A glutamine on a helix of the target, a fungal glutaredoxin domain-containing protein, offers a binder both hydrogen bonds and a surface to lie against. The binder here is a nanobody that approaches it mainly through its CDR3 loop.

Target: MGSSLSTPKNDPQVEAHIQRLVAENPVIAFTKVTCPYCASTKLILKQKRVQHVCIDVDITSGGSALHHTLKQMTGQRTVPCIFINGQRIGGNSELRALKKSGELDKMLESVPRTADHVG

Starting nanobody: QVQLVESGGGLVQAGGSLKVSCAASGRSLSNFFLAWFRQAPGKEREFVSGINDKGSTYYADSVKGRFTISRDNTKNTVSLQMDSLKPEDTAVYYCAAALSEFVTSFDAETFLYWGQGTQVTVSS

All structures and binding outcomes are computed, not measured. Numbering is sequential along each chain and follows no antibody scheme.

The glutamine is Gln19. At the start it hydrogen-bonds to the backbones of binder Leu99 and Thr110 and is flanked by binder Phe102 and Leu112. Each mutant is built from and compared with the incumbent, the best design so far. Mutated positions always belong to the binder.

## Position 102

This mutant has tyrosine in place of Phe102, whose ring rests against target Gln19, Val22, Met73 and Phe83. The modelled interface deteriorates sharply, and the mutation is dropped. No reliable complex emerges, plausibly because the added hydroxyl is hard to accommodate in this largely nonpolar patch.

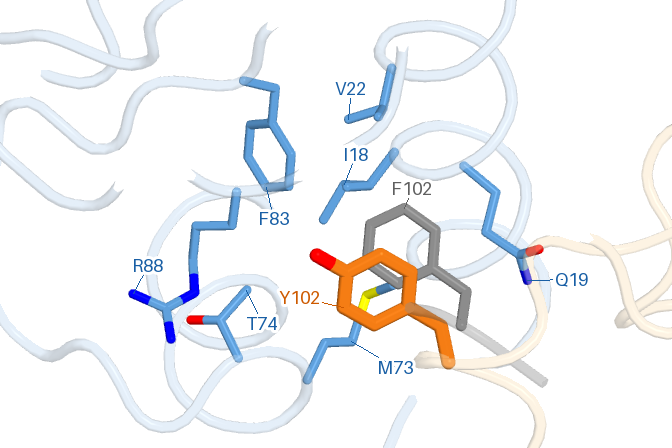
Tyrosine in place of Phe102 near target Gln19, Val22, Met73 and Phe83, with the old side chain gray, the new one orange and target residues blue. Here and below, any dashes link polar atoms that lie close in one sampled model; the discussion ignores those that don't recur across predictions.

## Position 54

In CDR2, arginine goes in place of Lys54, which has no stable contact with the target. Predicted affinity is higher, and this mutant becomes the incumbent. The pose shifts, but Arg54 makes no lasting contact either, so the contacts do not explain the gain.

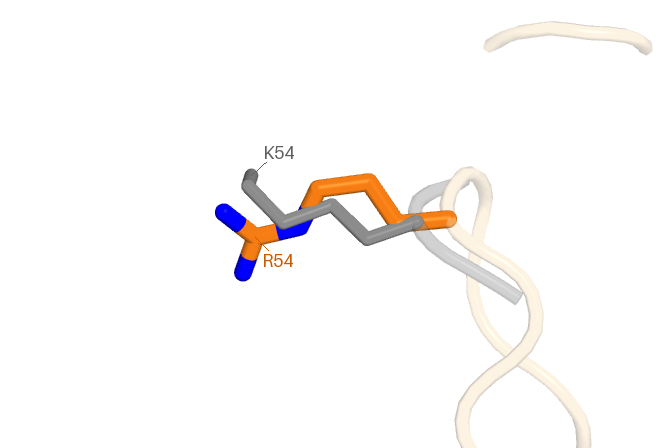
Arginine in place of Lys54, with no target residue near enough to draw.

## Positions 101, 102 and 103

Aspartate goes in place of Glu101, leucine in place of Phe102 and isoleucine in place of Val103. Glu101 forms a salt bridge with target Arg88, Phe102 covers the nonpolar patch, and Val103 has no persistent partner.

The modelled interface improves, and all three mutations are kept. In a shifted pose, Asp101 lies against Arg88 and trades the salt bridge for a hydrogen bond to its backbone. Leu102 retains the ring's partners and adds target Ile18, while Ile103 stays free. Binder Thr104 now hydrogen-bonds to target Glu15 and touches Met73. The smaller side chains may let the loop seat more closely, though their contributions cannot be separated.

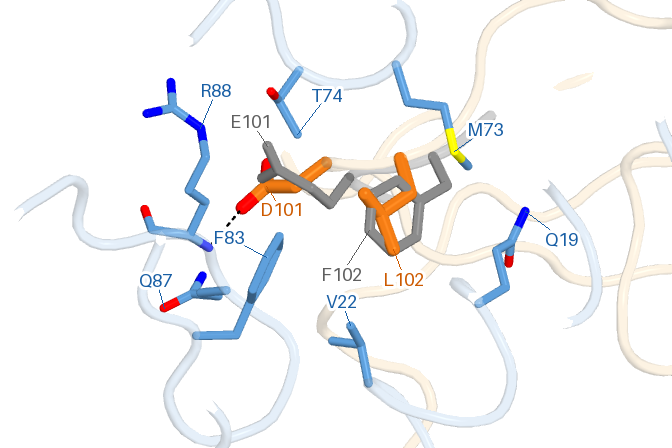
Leucine in place of Phe102 and aspartate in place of Glu101, with target Val22, Met73, Phe83 and Arg88.

## Positions 99, 110 and 112

The mutations are tyrosine in place of Leu99, glutamine in place of Thr110 and tryptophan in place of Leu112. Besides the backbone bonds from 99 and 110 to target Gln19, Leu99 touches Gln19, Val22, Ala23 and Gly86, and Leu112 touches Gln19 and Arg20.

The predicted effect is strongly negative. The mutant has no dependable pose, perhaps because three larger side chains crowd the target helix.

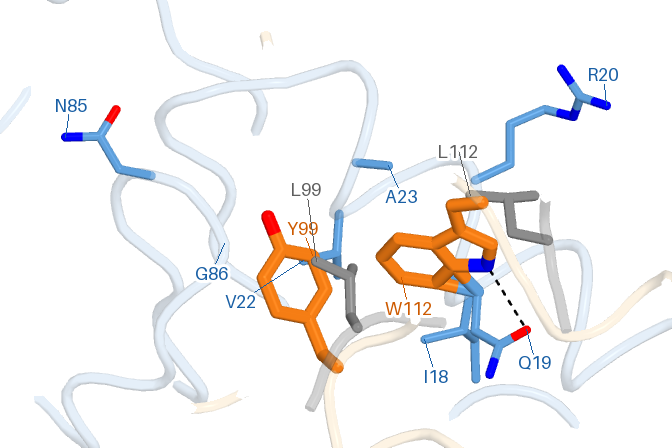
Tryptophan in place of Leu112 and tyrosine in place of Leu99, around target Gln19, Arg20, Val22 and Ala23.

## Positions 27, 98 and 101

This mutant carries phenylalanine in place of Arg27, arginine in place of Ala98 and methionine in place of Asp101. Arg27, in CDR1, hydrogen-bonds to the backbone of target Ala23, Ala98 grazes Gln19, and Asp101 holds Arg88.

Predicted affinity is much lower. The pose moves, Arg98 forms a salt bridge with target Glu15, and Met101 meets Met73 and Phe83. However, the bonds from 27 and 101 vanish, Leu99 leaves Ala23 and Gly86, and Leu102 leaves Ile18. The new charge pair apparently cannot offset these losses.

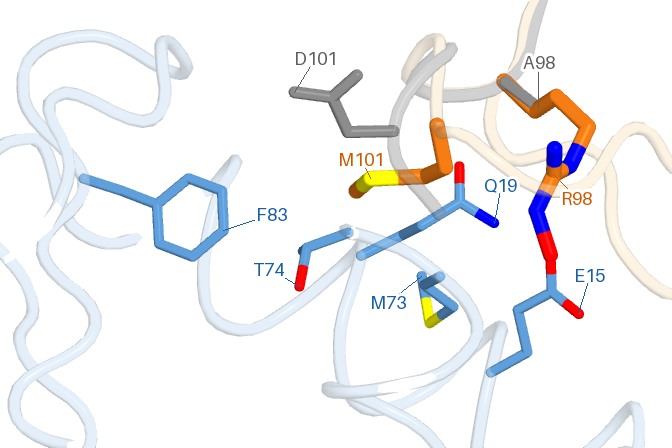
Methionine in place of Asp101 and arginine in place of Ala98 near target Glu15, Met73 and Phe83, with the old binder laid onto the new pose.

## Positions 53, 106 and 110

Asparagine goes in place of Asp53, leucine in place of Phe106 and serine in place of Thr110. Only Thr110 steadily engages the target, through its backbone bond to Gln19.

The predicted effect is positive, making this the new incumbent. Ser110 preserves the bond, Asn53 and Leu106 remain unengaged, and binder Thr104 gains side-chain packing with target Glu15. The loop may settle slightly differently, but no single mutation can be credited.

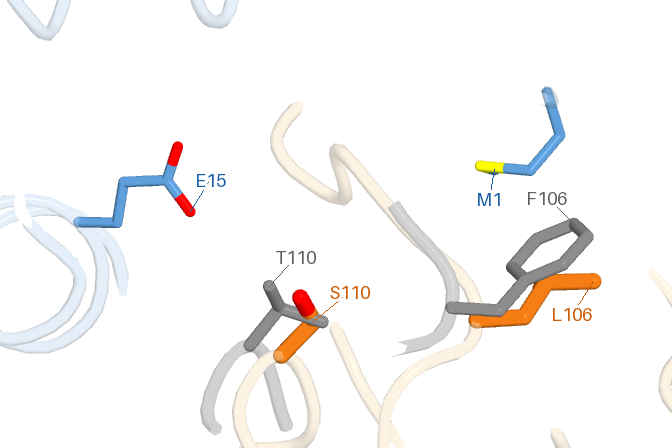
Serine in place of Thr110 and leucine in place of Phe106, with target Met1 and Glu15.

## Positions 31, 101 and 112

Here threonine stands in place of Asn31, tyrosine in place of Asp101 and tryptophan in place of Leu112. In the incumbent, Asn31 hydrogen-bonds to the backbone of target Asn85, Asp101 to that of Arg88, and Leu112 lies along Gln19 and Arg20.

The modelled interface deteriorates severely. With no trustworthy pose the cause is uncertain, although lost backbone bonds and added aromatic bulk are both candidates.

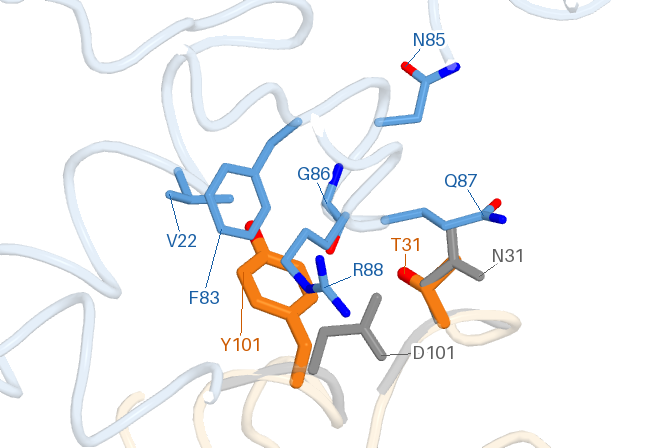
Tyrosine in place of Asp101 and threonine in place of Asn31, laid onto the incumbent's pose beside target Asn85 and Arg88.

## Positions 99, 101 and 104

The mutant has methionine in place of Leu99, asparagine in place of Asp101 and glutamine in place of Thr104. Leu99 spans target Gln19, Val22, Ala23 and Gly86, Asp101 bonds to Arg88, and Thr104 bonds to Glu15 while touching Met73.

Predicted affinity is lower. Met99 loses Val22, and Leu102 loses Ile18. Asn101 and Gln104 switch their bonds to the backbones of target Gly86 and Met73, respectively, and binder Asn31 gains one to Gln87. The new hydrogen bonds seem not to repay the old ones and the looser packing.

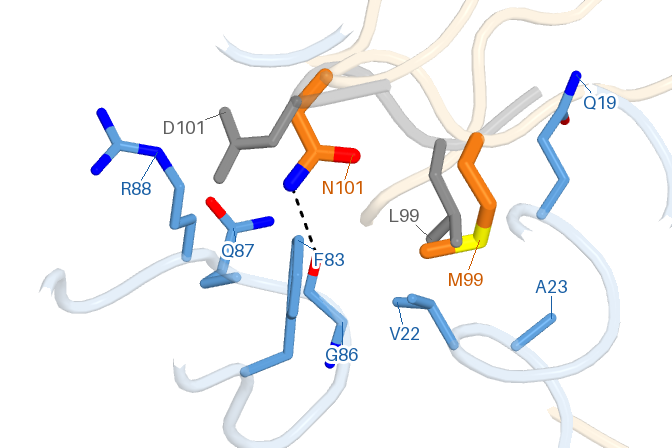
Methionine in place of Leu99 and asparagine in place of Asp101, near target Gln19, Val22, Gly86 and Arg88.

## Positions 103, 104 and 110

Leucine goes in place of the unengaged Ile103, isoleucine in place of Thr104 and methionine in place of Ser110. Thr104 and Ser110 hydrogen-bond to target Glu15 and Gln19, respectively.

Here the predicted effect is negative. Leu103 brushes target Leu5 and Gln19, Ile104 touches Pro8, Glu15 and Met73, and Met110 rests on Glu15. Both hydrogen bonds are gone, suggesting that nonpolar contact is a poor substitute beside these polar residues.

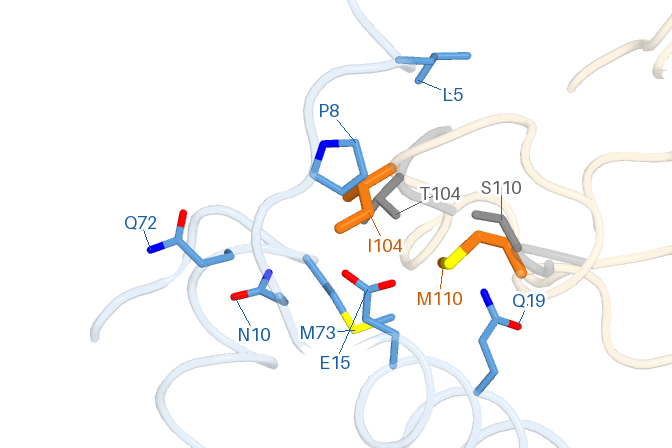
Isoleucine in place of Thr104 and methionine in place of Ser110, with target Pro8, Glu15, Gln19 and Met73.

## Positions 101, 102 and 106

Isoleucine in place of Asp101 is combined with phenylalanine in place of both Leu102 and Leu106. Asp101 contacts target Arg88, Leu102 fills the patch that includes Ile18, and Leu106 has no steady partner.

Predicted affinity is far lower. The pose shifts, Ile101 touches Phe83 instead of Arg88, Phe102 misses Ile18, and Phe106 stays free. Binder Asn31 picks up target Gln87, but Thr104 loses Glu15 and Met73. This undoes much of the loop's earlier seating, which probably explains the decline.

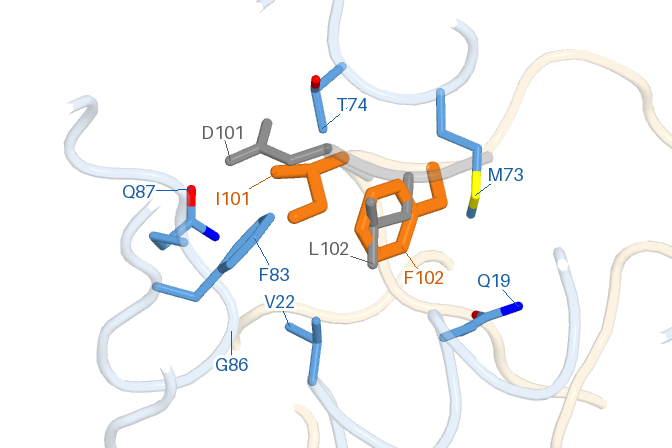
Phenylalanine in place of Leu102 and isoleucine in place of Asp101, with target Gln19, Val22, Met73 and Phe83.

## Positions 31, 110 and 112

The mutations are leucine in place of Asn31, threonine in place of Ser110 and methionine in place of Leu112. Asn31 bonds to target Asn85, Ser110 bonds to Gln19, and Leu112 touches Gln19 and Arg20.

The modelled interface deteriorates markedly. Thr110 keeps its bond and Met112 extends to Ala23, but Leu31 can only lean on Asn85. Packing is also lost between binder Asp101, Leu102 and Thr104 and target Arg88, Ile18 and Glu15, respectively, so the cost may be spread across the interface.

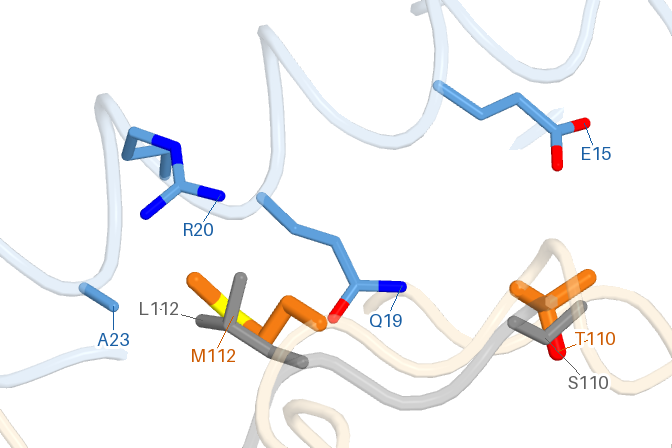
Methionine in place of Leu112 and threonine in place of Ser110, beside target Gln19, Arg20 and Ala23.

## Positions 101, 105 and 106

This mutant has asparagine in place of Asp101, leucine in place of Ser105 and valine in place of Leu106. Of these, only Asp101 has a stable target partner, Arg88.

A large negative effect is predicted, and no credible complex forms. Losing the charge near Arg88 may contribute, as may a change in loop shape.

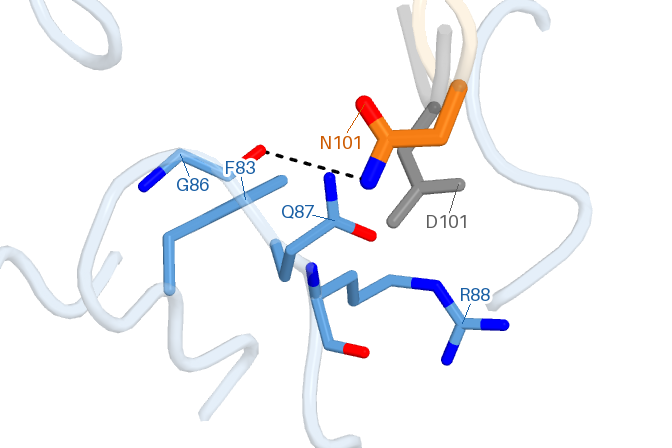
Asparagine in place of Asp101, near target Phe83, Gly86, Gln87 and Arg88.

## Position 30

Isoleucine goes in place of Ser30, a CDR1 residue without lasting target contact. Predicted affinity is essentially unchanged, and the incumbent stays. Ile30 likewise finds no partner, consistent with a position outside the interface.

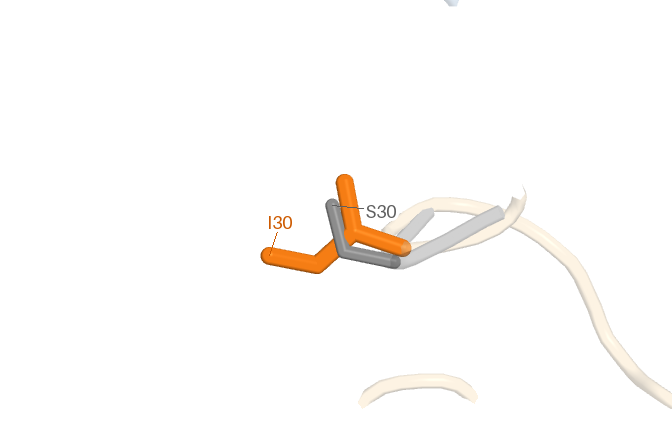
Isoleucine in place of Ser30, with no target residue within drawing distance.

## Position 101

The sole mutation is threonine in place of Asp101, which lies against target Arg88 and bonds to its backbone. The modelled interface deteriorates. Thr101 touches Phe83 instead, and binder Leu99 loses target Gly86, although Asn31 gains a bond to Gln87. This isolated change suggests that the acid's hold on Arg88 is worth more than the replacement contacts.

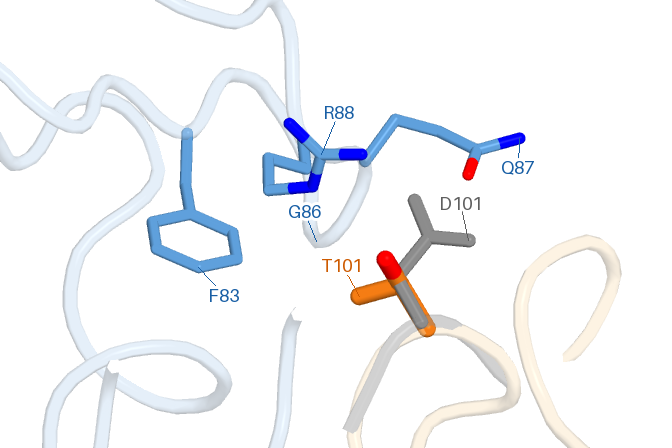
Threonine in place of Asp101, with target Phe83, Gly86, Gln87 and Arg88.

## Positions 31, 110 and 113

Aspartate goes in place of Asn31, tyrosine in place of Ser110 and phenylalanine in place of Tyr113. Asn31 and Ser110 bond to target Asn85 and Gln19, while Tyr113 only skims Ala23.

Predicted affinity falls steeply, and the pose is unresolved. Aspartate lacks asparagine's hydrogen-bond donor and tyrosine may be too bulky at 110, but neither explanation is tested alone.

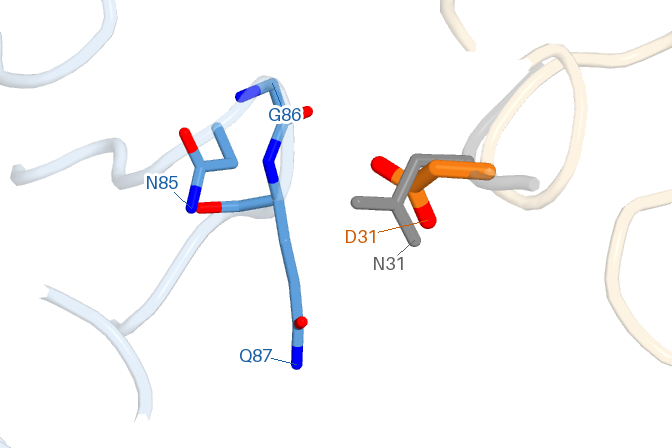
Aspartate in place of Asn31, laid onto the incumbent's pose near target Asn85, Gly86 and Gln87.

## What the predictions favor

The best design is the mutant at positions 53, 106 and 110. It carries Asn53, Arg54, Asp101, Leu102, Ile103, Leu106 and Ser110, and its confidently modelled interface is far better than the starting one.

Final nanobody: QVQLVESGGGLVQAGGSLKVSCAASGRSLSNFFLAWFRQAPGKEREFVSGINNRGSTYYADSVKGRFTISRDNTKNTVSLQMDSLKPEDTAVYYCAAALSDLITSLDAESFLYWGQGTQVTVSS

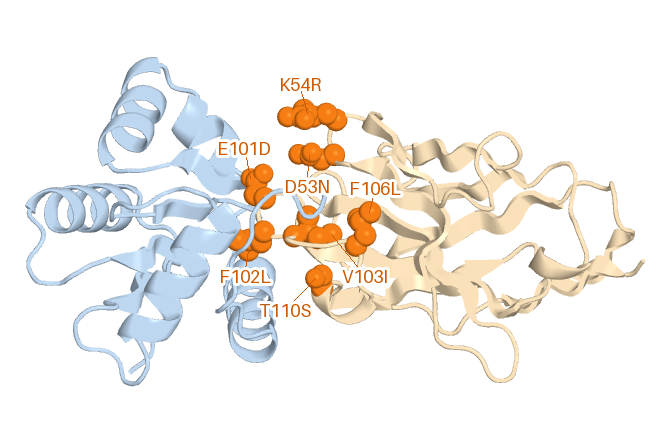
The final complex, with the target pale blue, the binder pale orange and side chains that differ from the start as orange spheres.

The predictions favor a CDR3 wrapped around target Gln19, with backbone bonds from Leu99 and a small residue at 110, and Leu112 alongside. Leucine at 102 suits the patch of target Ile18, Val22, Met73 and Phe83. Polar anchors surround this core: a short acid at 101 for target Arg88, threonine at 104 for Glu15, and binder Arg27 and Asn31 for the backbones of Ala23 and Asn85.

The models disfavor tyrosine at 102 and threonine at 101, each tested alone. Combined mutations also argue, less directly, against bulky residues at 99, 110 and 112, and against exchanging the polar anchors for nonpolar contact.